# Tuning a minibinder against a Catenibacterium SIS domain protein

The target, an SIS domain-containing protein from Catenibacterium (possibly just one domain of it): MKLIQKLIQDIKQANKVYLYAHGDVRSVCYNIQRELQIYDIQTIICDADFNKDYHFLDNDLLIVLSTNGHSFHYNKRVIKRIKESHVDQWLITCNESITLCQNQIIVPLLDEKYSEYIIKYMIDILLLELQN

The starting design, a 73-residue minibinder with three helices: EEFDLSANSSDSTYILEFDRRLVEHIKNNPDPGKGPDRDYFRKVLKKFLKQAKKNGAKKEEKVFKFLLDLLDQ

The site centres on a target helix carrying Tyr117, Ile118, Tyr121, Met122 and Ile125, a largely hydrophobic surface bordered by charged Lys120 and Glu129. Beside it lie a strand and loop running from Ile105 to Tyr114, and the target's N-terminal residues.

Every structure and every shift in binding below comes from computation rather than measurement. Each variant is built on, and compared with, the best design so far. Mutations always refer to the binder.

## 1. L71F

Problem: Binder Leu71, just past helix 3, rests on target Ile125. What does L71F do?

Solution: Predicted binding is stronger, and L71F is carried forward. Phe71 keeps the Ile125 contact and reaches target Glu129, while the binder's tail gains hydrogen bonds involving backbone atoms with target Lys2 and Glu129. The larger ring probably seats the tail more snugly.

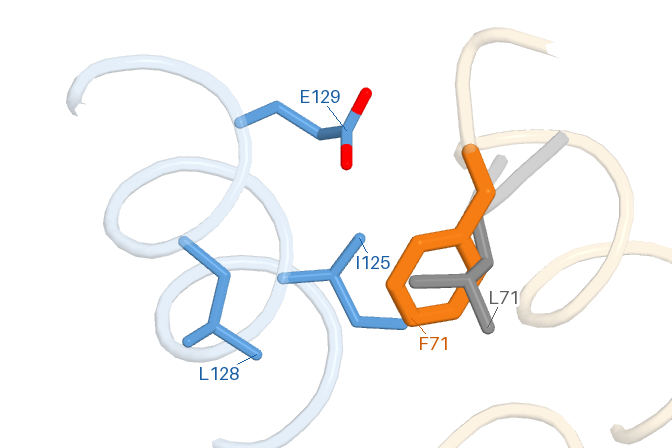
L71F beside target Ile125, Leu128 and Glu129, with the old side chain gray, the new one orange and target residues blue. Only one of the repeated predictions is pictured each time, with dashes for its possible hydrogen bonds; the description keeps to bonds found in a majority of the models.

## 2. L16M/L70R

Problem: Leu16 in binder helix 1 grazes target Tyr114, and Leu70 in helix 3 nestles among target Ile4, Met122 and Ile125. How does L16M/L70R fare?

Solution: The variant is far less likely to bind, by the model, and cannot be placed reliably on the target. Putting a charge in a hydrophobic patch is the likeliest cause, though the mutations are not tested separately.

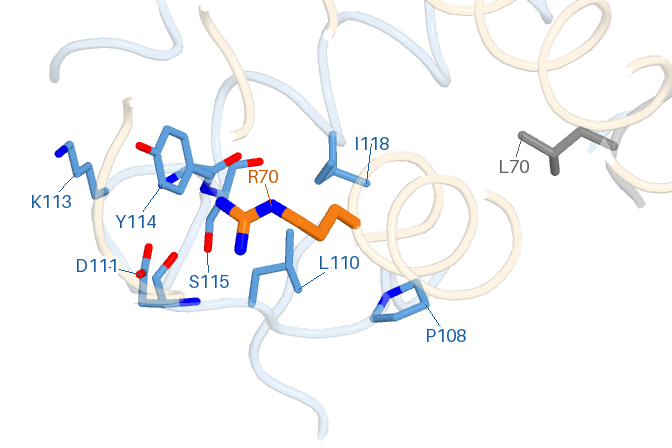
L70R, overlaid on the earlier design's pose, with target residues including Leu110, Tyr114 and Ile118.

## 3. L45T/F71W

Problem: Leu45 in binder helix 2 brushes target Ile125, while Phe71 covers target Ile125 and Glu129. What follows from L45T/F71W?

Solution: The modelled interface deteriorates sharply. Trp71 adds target Leu128, but Thr45 makes no lasting contact and the tail loses its bonds to target Lys2. Tryptophan may be too bulky, or polar, β-branched threonine may unsettle helix 2.

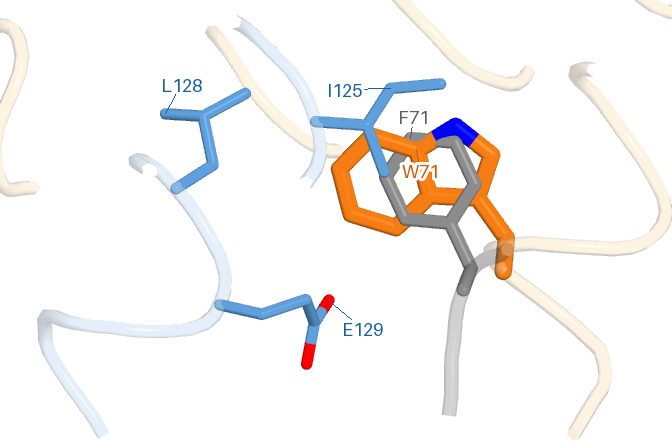
F71W with target Ile125, Leu128 and Glu129.

## 4. R38H/L70V

Problem: Arg38 in binder helix 2 forms a salt bridge with target Glu129, and Leu70 touches target Ile4, Met122 and Ile125. What happens with R38H/L70V?

Solution: Predicted binding is much weaker. Histidine, shorter and mostly neutral, gives up the salt bridge, and Val70 reaches only Ile125. Either loss of reach could explain the drop.

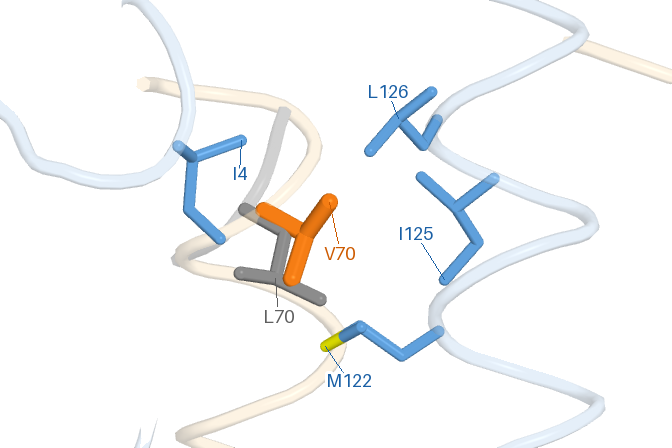
L70V with target Ile4, Met122, Ile125 and Leu126.

## 5. D19N/K62E

Problem: Asp19 in binder helix 1 leans on and hydrogen-bonds to target Tyr121, while Lys62 in helix 3 meets target Pro108. How do the charge changes of D19N/K62E play out?

Solution: They are expected to hurt. Asn19 retains the hydrogen bond without the packing, Glu62 still meets Pro108, and the tail's bonds to target Lys2 disappear. Removing a negative charge near target Lys120 may contribute.

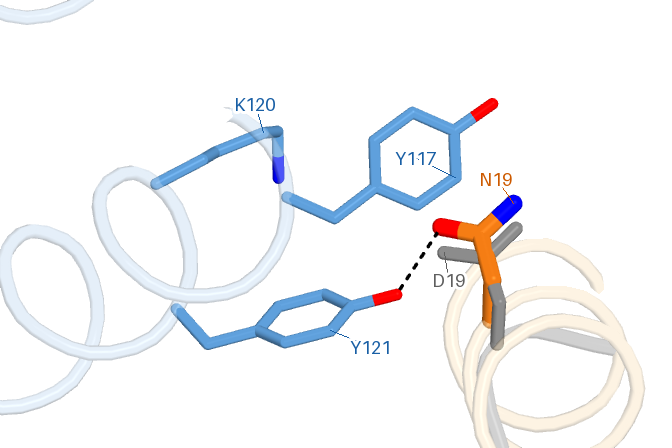
D19N with target Tyr117, Lys120 and Tyr121.

## 6. K59Q/D72Q

Problem: Lys59 in binder helix 3 lies against target Leu110, and Asp72 in the tail touches target Gln5 and has a backbone hydrogen bond with Glu129. What does K59Q/D72Q change?

Solution: Predicted binding is about the same, so the variant is not kept. Gln59 only skims Leu110, while Gln72 preserves the aspartate's contacts. Neither charge appears essential.

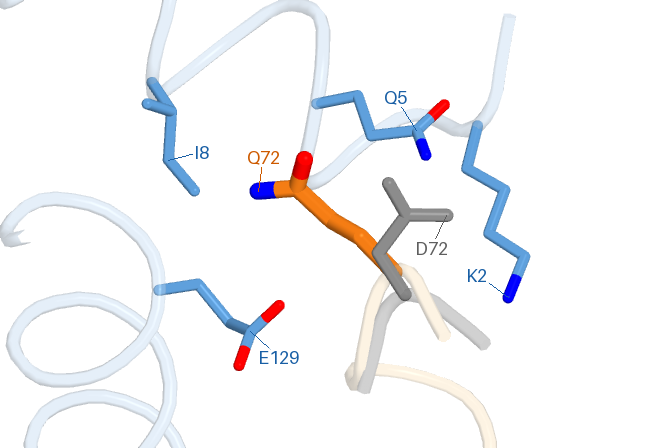
D72Q with target Lys2, Gln5, Ile8 and Glu129.

## 7. I15V/F71L

Problem: Ile15 in binder helix 1 contacts target Leu110 and Tyr117, and Phe71 sits on target Ile125 and Glu129. What comes of the smaller side chains in I15V/F71L?

Solution: The modelled interface deteriorates greatly. Val15 trades target Leu110 for Tyr114, and Leu71 keeps only Ile125 as the tail's hydrogen bonds vanish. Undoing L71F probably explains part of this, and the shorter valine may add to it.

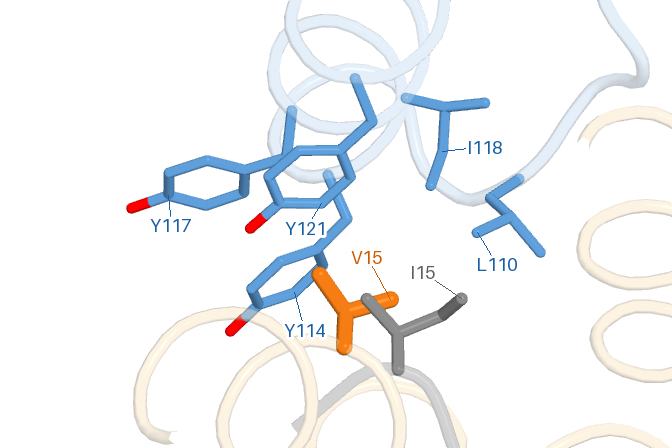
I15V with target residues including Leu110, Tyr114 and Tyr117.

## 8. E60R/F66W

Problem: In binder helix 3, Glu60 touches target Leu110, and Phe66 lies across target Ile105, Val107, Pro108 and Met122. How does E60R/F66W compare?

Solution: The modelled interface improves, and both mutations are carried forward. Both positions keep their partners, while binder Ser12 gains hydrogen bonds to target Asp111 and binder Leu16 meets target Tyr117. The tail loses its bonds to target Lys2. Tryptophan may cover its hydrophobic patch more fully, or arginine may suit the loop carrying acidic Asp111.

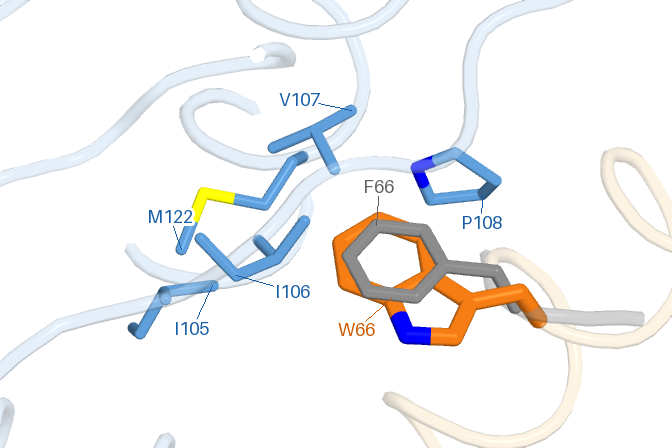
F66W with target residues including Ile105, Val107, Pro108 and Met122.

## 9. P36K/R38H

Problem: Binder Pro36, in the loop before helix 2, grazes target Leu128, and Arg38 pairs with target Glu129. What is the effect of P36K/R38H?

Solution: By the model, binding becomes far less likely, and no dependable arrangement emerges. Both variants containing R38H fare badly, which points to the salt bridge, although losing proline could also loosen the loop.

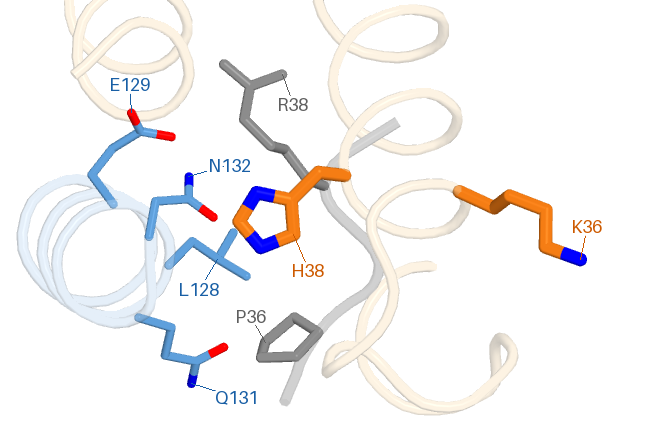
P36K/R38H, overlaid on the earlier pose, with target Leu128, Glu129, Gln131 and Asn132.

## 10. D19N/L22F

Problem: Binder Asp19 now forms a salt bridge with target Lys120 and contacts Tyr117 and Tyr121. One turn along, binder Leu22 also touches Tyr121. What does D19N/L22F do?

Solution: The pair is expected to hurt badly. Asn19 keeps its hydrogen bond to Tyr121 but loses the salt bridge, and Phe22 finds no stable partner. A second setback with D19N suggests the charge matters, though the ring may also fit poorly.

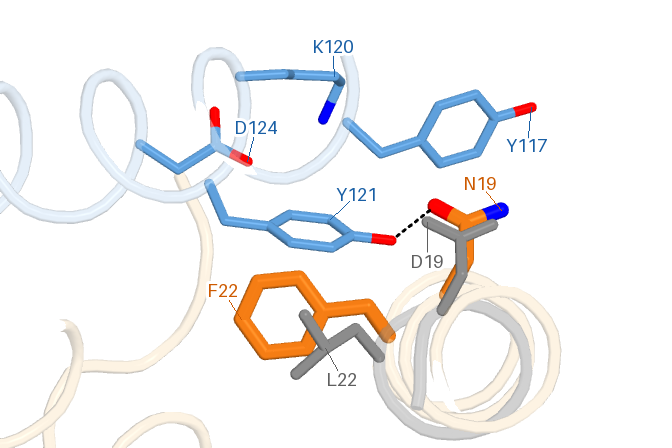
D19N/L22F with target Tyr117, Lys120, Tyr121 and Asp124.

## 11. S12A/D72S

Problem: Ser12 in binder helix 1 hydrogen-bonds to target Asp111 and touches Tyr114, while binder Asp72 now has no lasting contact. Where does S12A/D72S lead?

Solution: Predicted binding is stronger, making this the best design so far. Ala12 gives up Asp111 but keeps Tyr114, and Ser72 hydrogen-bonds to target Glu129. Binder Ile15 also reaches target Ile118, and binder Asp69 regains its bond to target Lys2. Alanine may steady the helix, while serine may relieve repulsion from Glu129.

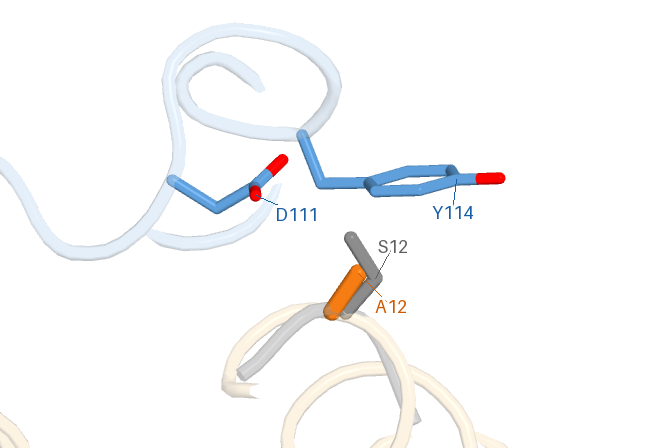
S12A with target Asp111 and Tyr114.

## 12. D11P/W66F

Problem: Asp11, early in binder helix 1, touches target Leu110, and Trp66 spans target Ile105, Val107, Pro108 and Met122. How does D11P/W66F fare?

Solution: The modelled interface deteriorates. Both positions keep their partners, but binder Ile15 loses target Ile118, and binder Leu16 loses target Tyr114 and Tyr117. Proline may disturb helix 1, or the smaller ring may shift how the binder sits.

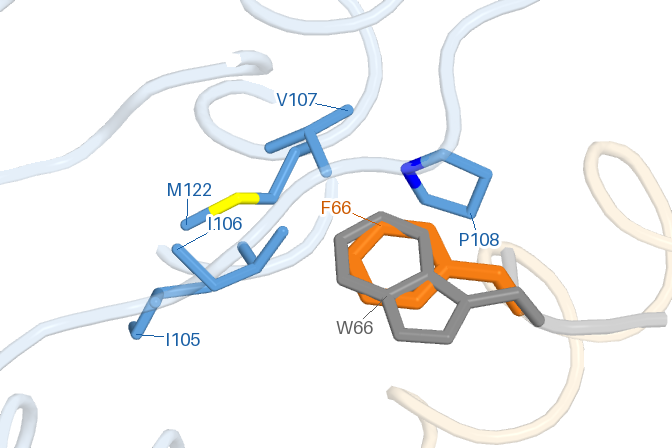
W66F with target residues including Ile105, Val107, Pro108 and Met122.

## 13. P32A

Problem: Binder Pro32, between helices 1 and 2, has no persistent contact with the target. What happens with P32A?

Solution: Predicted binding hardly moves, and proline stays. Ala32 also remains off the interface, so the ring's rigidity seems dispensable here.

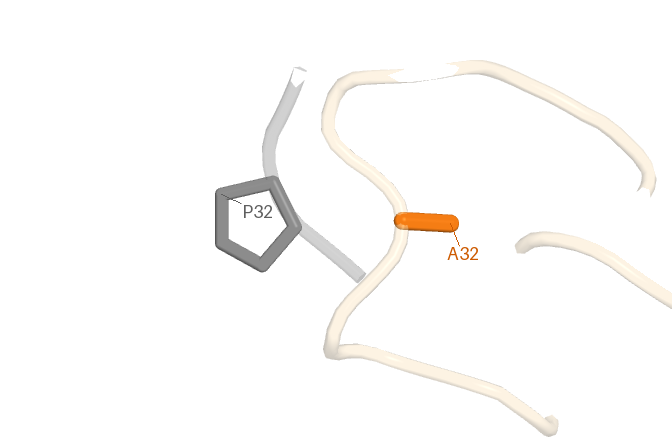
P32A, with the old binder overlaid on the new pose and no target residue close enough to draw.

## 14. G35K/D37Q

Problem: In the same binder loop, neither Gly35 nor Asp37 holds on to the target. What does G35K/D37Q bring?

Solution: The variant is about as likely to bind, by the model, and is set aside. Lys35 brushes target Gln131, Gln37 brushes target Leu128, and binder Lys34 gains a salt bridge with target Glu35. Such peripheral contacts may be too exposed to water to add much.

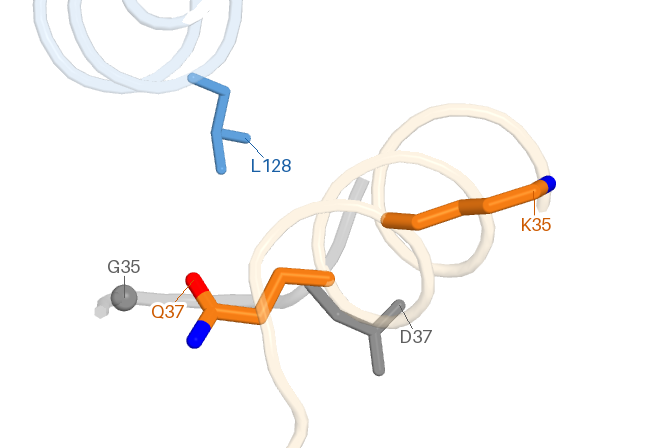
G35K/D37Q with target Leu128.

## 15. V63L

Problem: Val63 in binder helix 3 sits among target Pro108, Leu110 and Ile118. What does the extra carbon of V63L do?

Solution: Predicted binding is far weaker. Leu63 touches the same residues, so its contacts alone do not explain the result. Binder Asp19 does lose its salt bridge with target Lys120, hinting that leucine crowds a tight spot and displaces the binder.

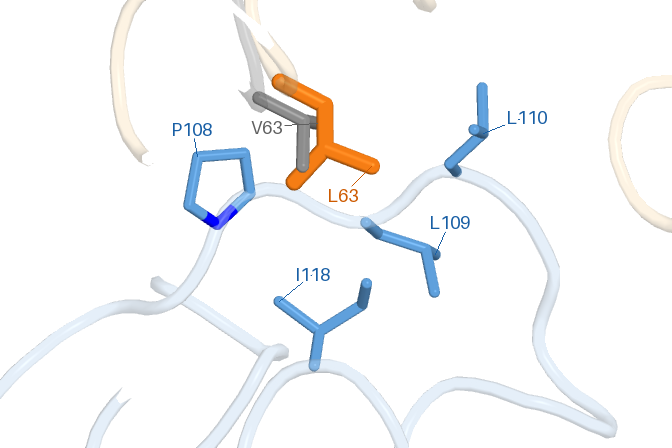
V63L with target Pro108, Leu109, Leu110 and Ile118.

## 16. D11V/L16Q

Problem: Binder Asp11 meets target Leu110, and Leu16 lies against target Tyr114 and Tyr117. What follows from D11V/L16Q?

Solution: The model finds this variant much less likely to bind and gives it no reliable placement. Polar glutamine may suit the tyrosine rings poorly, or valine may destabilize the start of helix 1, where aspartate is often favorable.

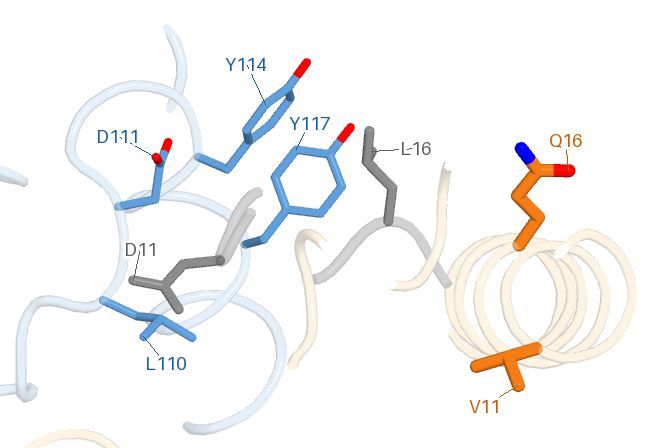
D11V/L16Q, overlaid on the earlier pose, with target Leu110, Asp111, Tyr114 and Tyr117.

## 17. E24Q/V44A

Problem: Glu24 in binder helix 1 and Val44 in helix 2 have no regular target partners. How does E24Q/V44A compare?

Solution: The modelled interface is essentially unchanged, and neither mutation is kept. The new residues also stay clear of the target, which probably explains the tolerance.

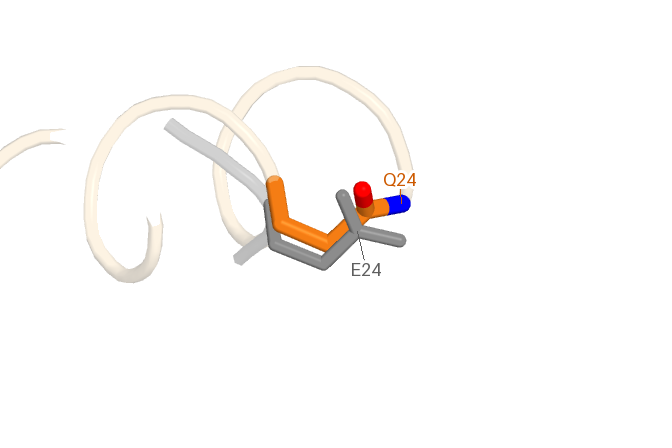
E24Q, with no target residue near enough to show.

## 18. G33V/F71K

Problem: Binder loop residue Gly33 skims target Glu35, and Phe71 rests on target Ile125. What does G33V/F71K do?

Solution: It is expected to hurt severely. Lys71 gains a salt bridge with target Glu129 but leaves Ile125, the tail's hydrogen bonds rearrange, and Val33 makes no lasting contact. A charge pair may be a poor substitute for hydrophobic packing, though replacing glycine could also strain the loop.

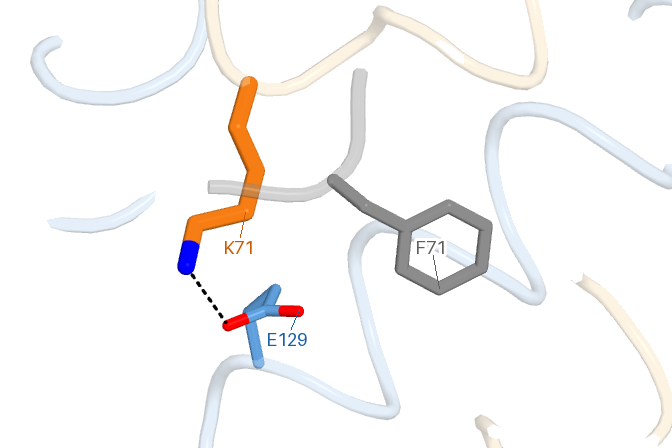
F71K with target Glu129, the old binder overlaid on the new pose.

## The resulting design

The best design overall is variant 11, which carries S12A/E60R/F66W/L71F/D72S. Its predicted binding is far stronger than the starting design's, and its interface is modelled with confidence.

Its sequence: EEFDLSANSSDATYILEFDRRLVEHIKNNPDPGKGPDRDYFRKVLKKFLKQAKKNGAKKREKVFKWLLDLFSQ

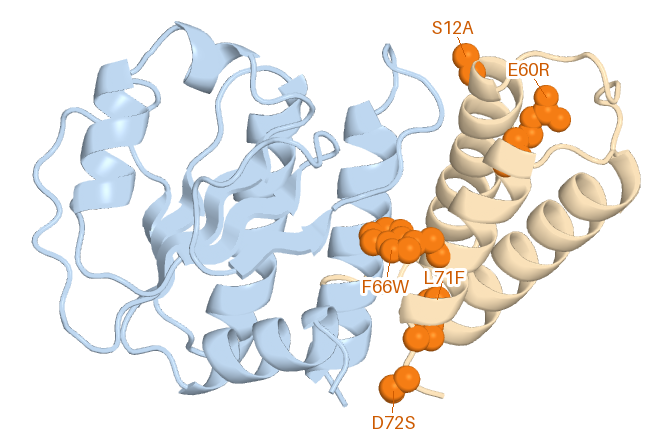
The whole final complex, with the target pale blue, the binder pale orange and side chains that differ from the start as orange spheres.

## What this target wants

The predictions favor a closely fitted hydrophobic face along binder helix 3 and its tail. Small Val63 fits among target Pro108, Leu110 and Ile118, and broad Trp66 covers target Ile105, Val107 and Met122. Binder Leu67 and Leu70 lie over target Met122 and Ile125, with binder Phe71 extending the cover on Ile125. In binder helix 1, Ala12, Ile15, Leu16, Phe18 and Leu22 offer nonpolar surfaces to the target's tyrosines, joined by Phe41 from helix 2.

Around that core, the predictions favor matched polar partners: acidic binder Asp19 for target Lys120, and long, basic Arg38 and small, neutral Ser72 for target Glu129. Binder positions 24, 32, 35, 37 and 44 appear tolerant of the replacements tried.

The predictions argue against enlarging Val63 to leucine, shortening Ile15 or Leu70, putting polar or charged side chains at binder positions 16, 70 or 71, and removing either salt bridge. At the interface, only L71F and V63L are tested alone, so the remaining preferences are inferences from paired mutations and modelled contacts.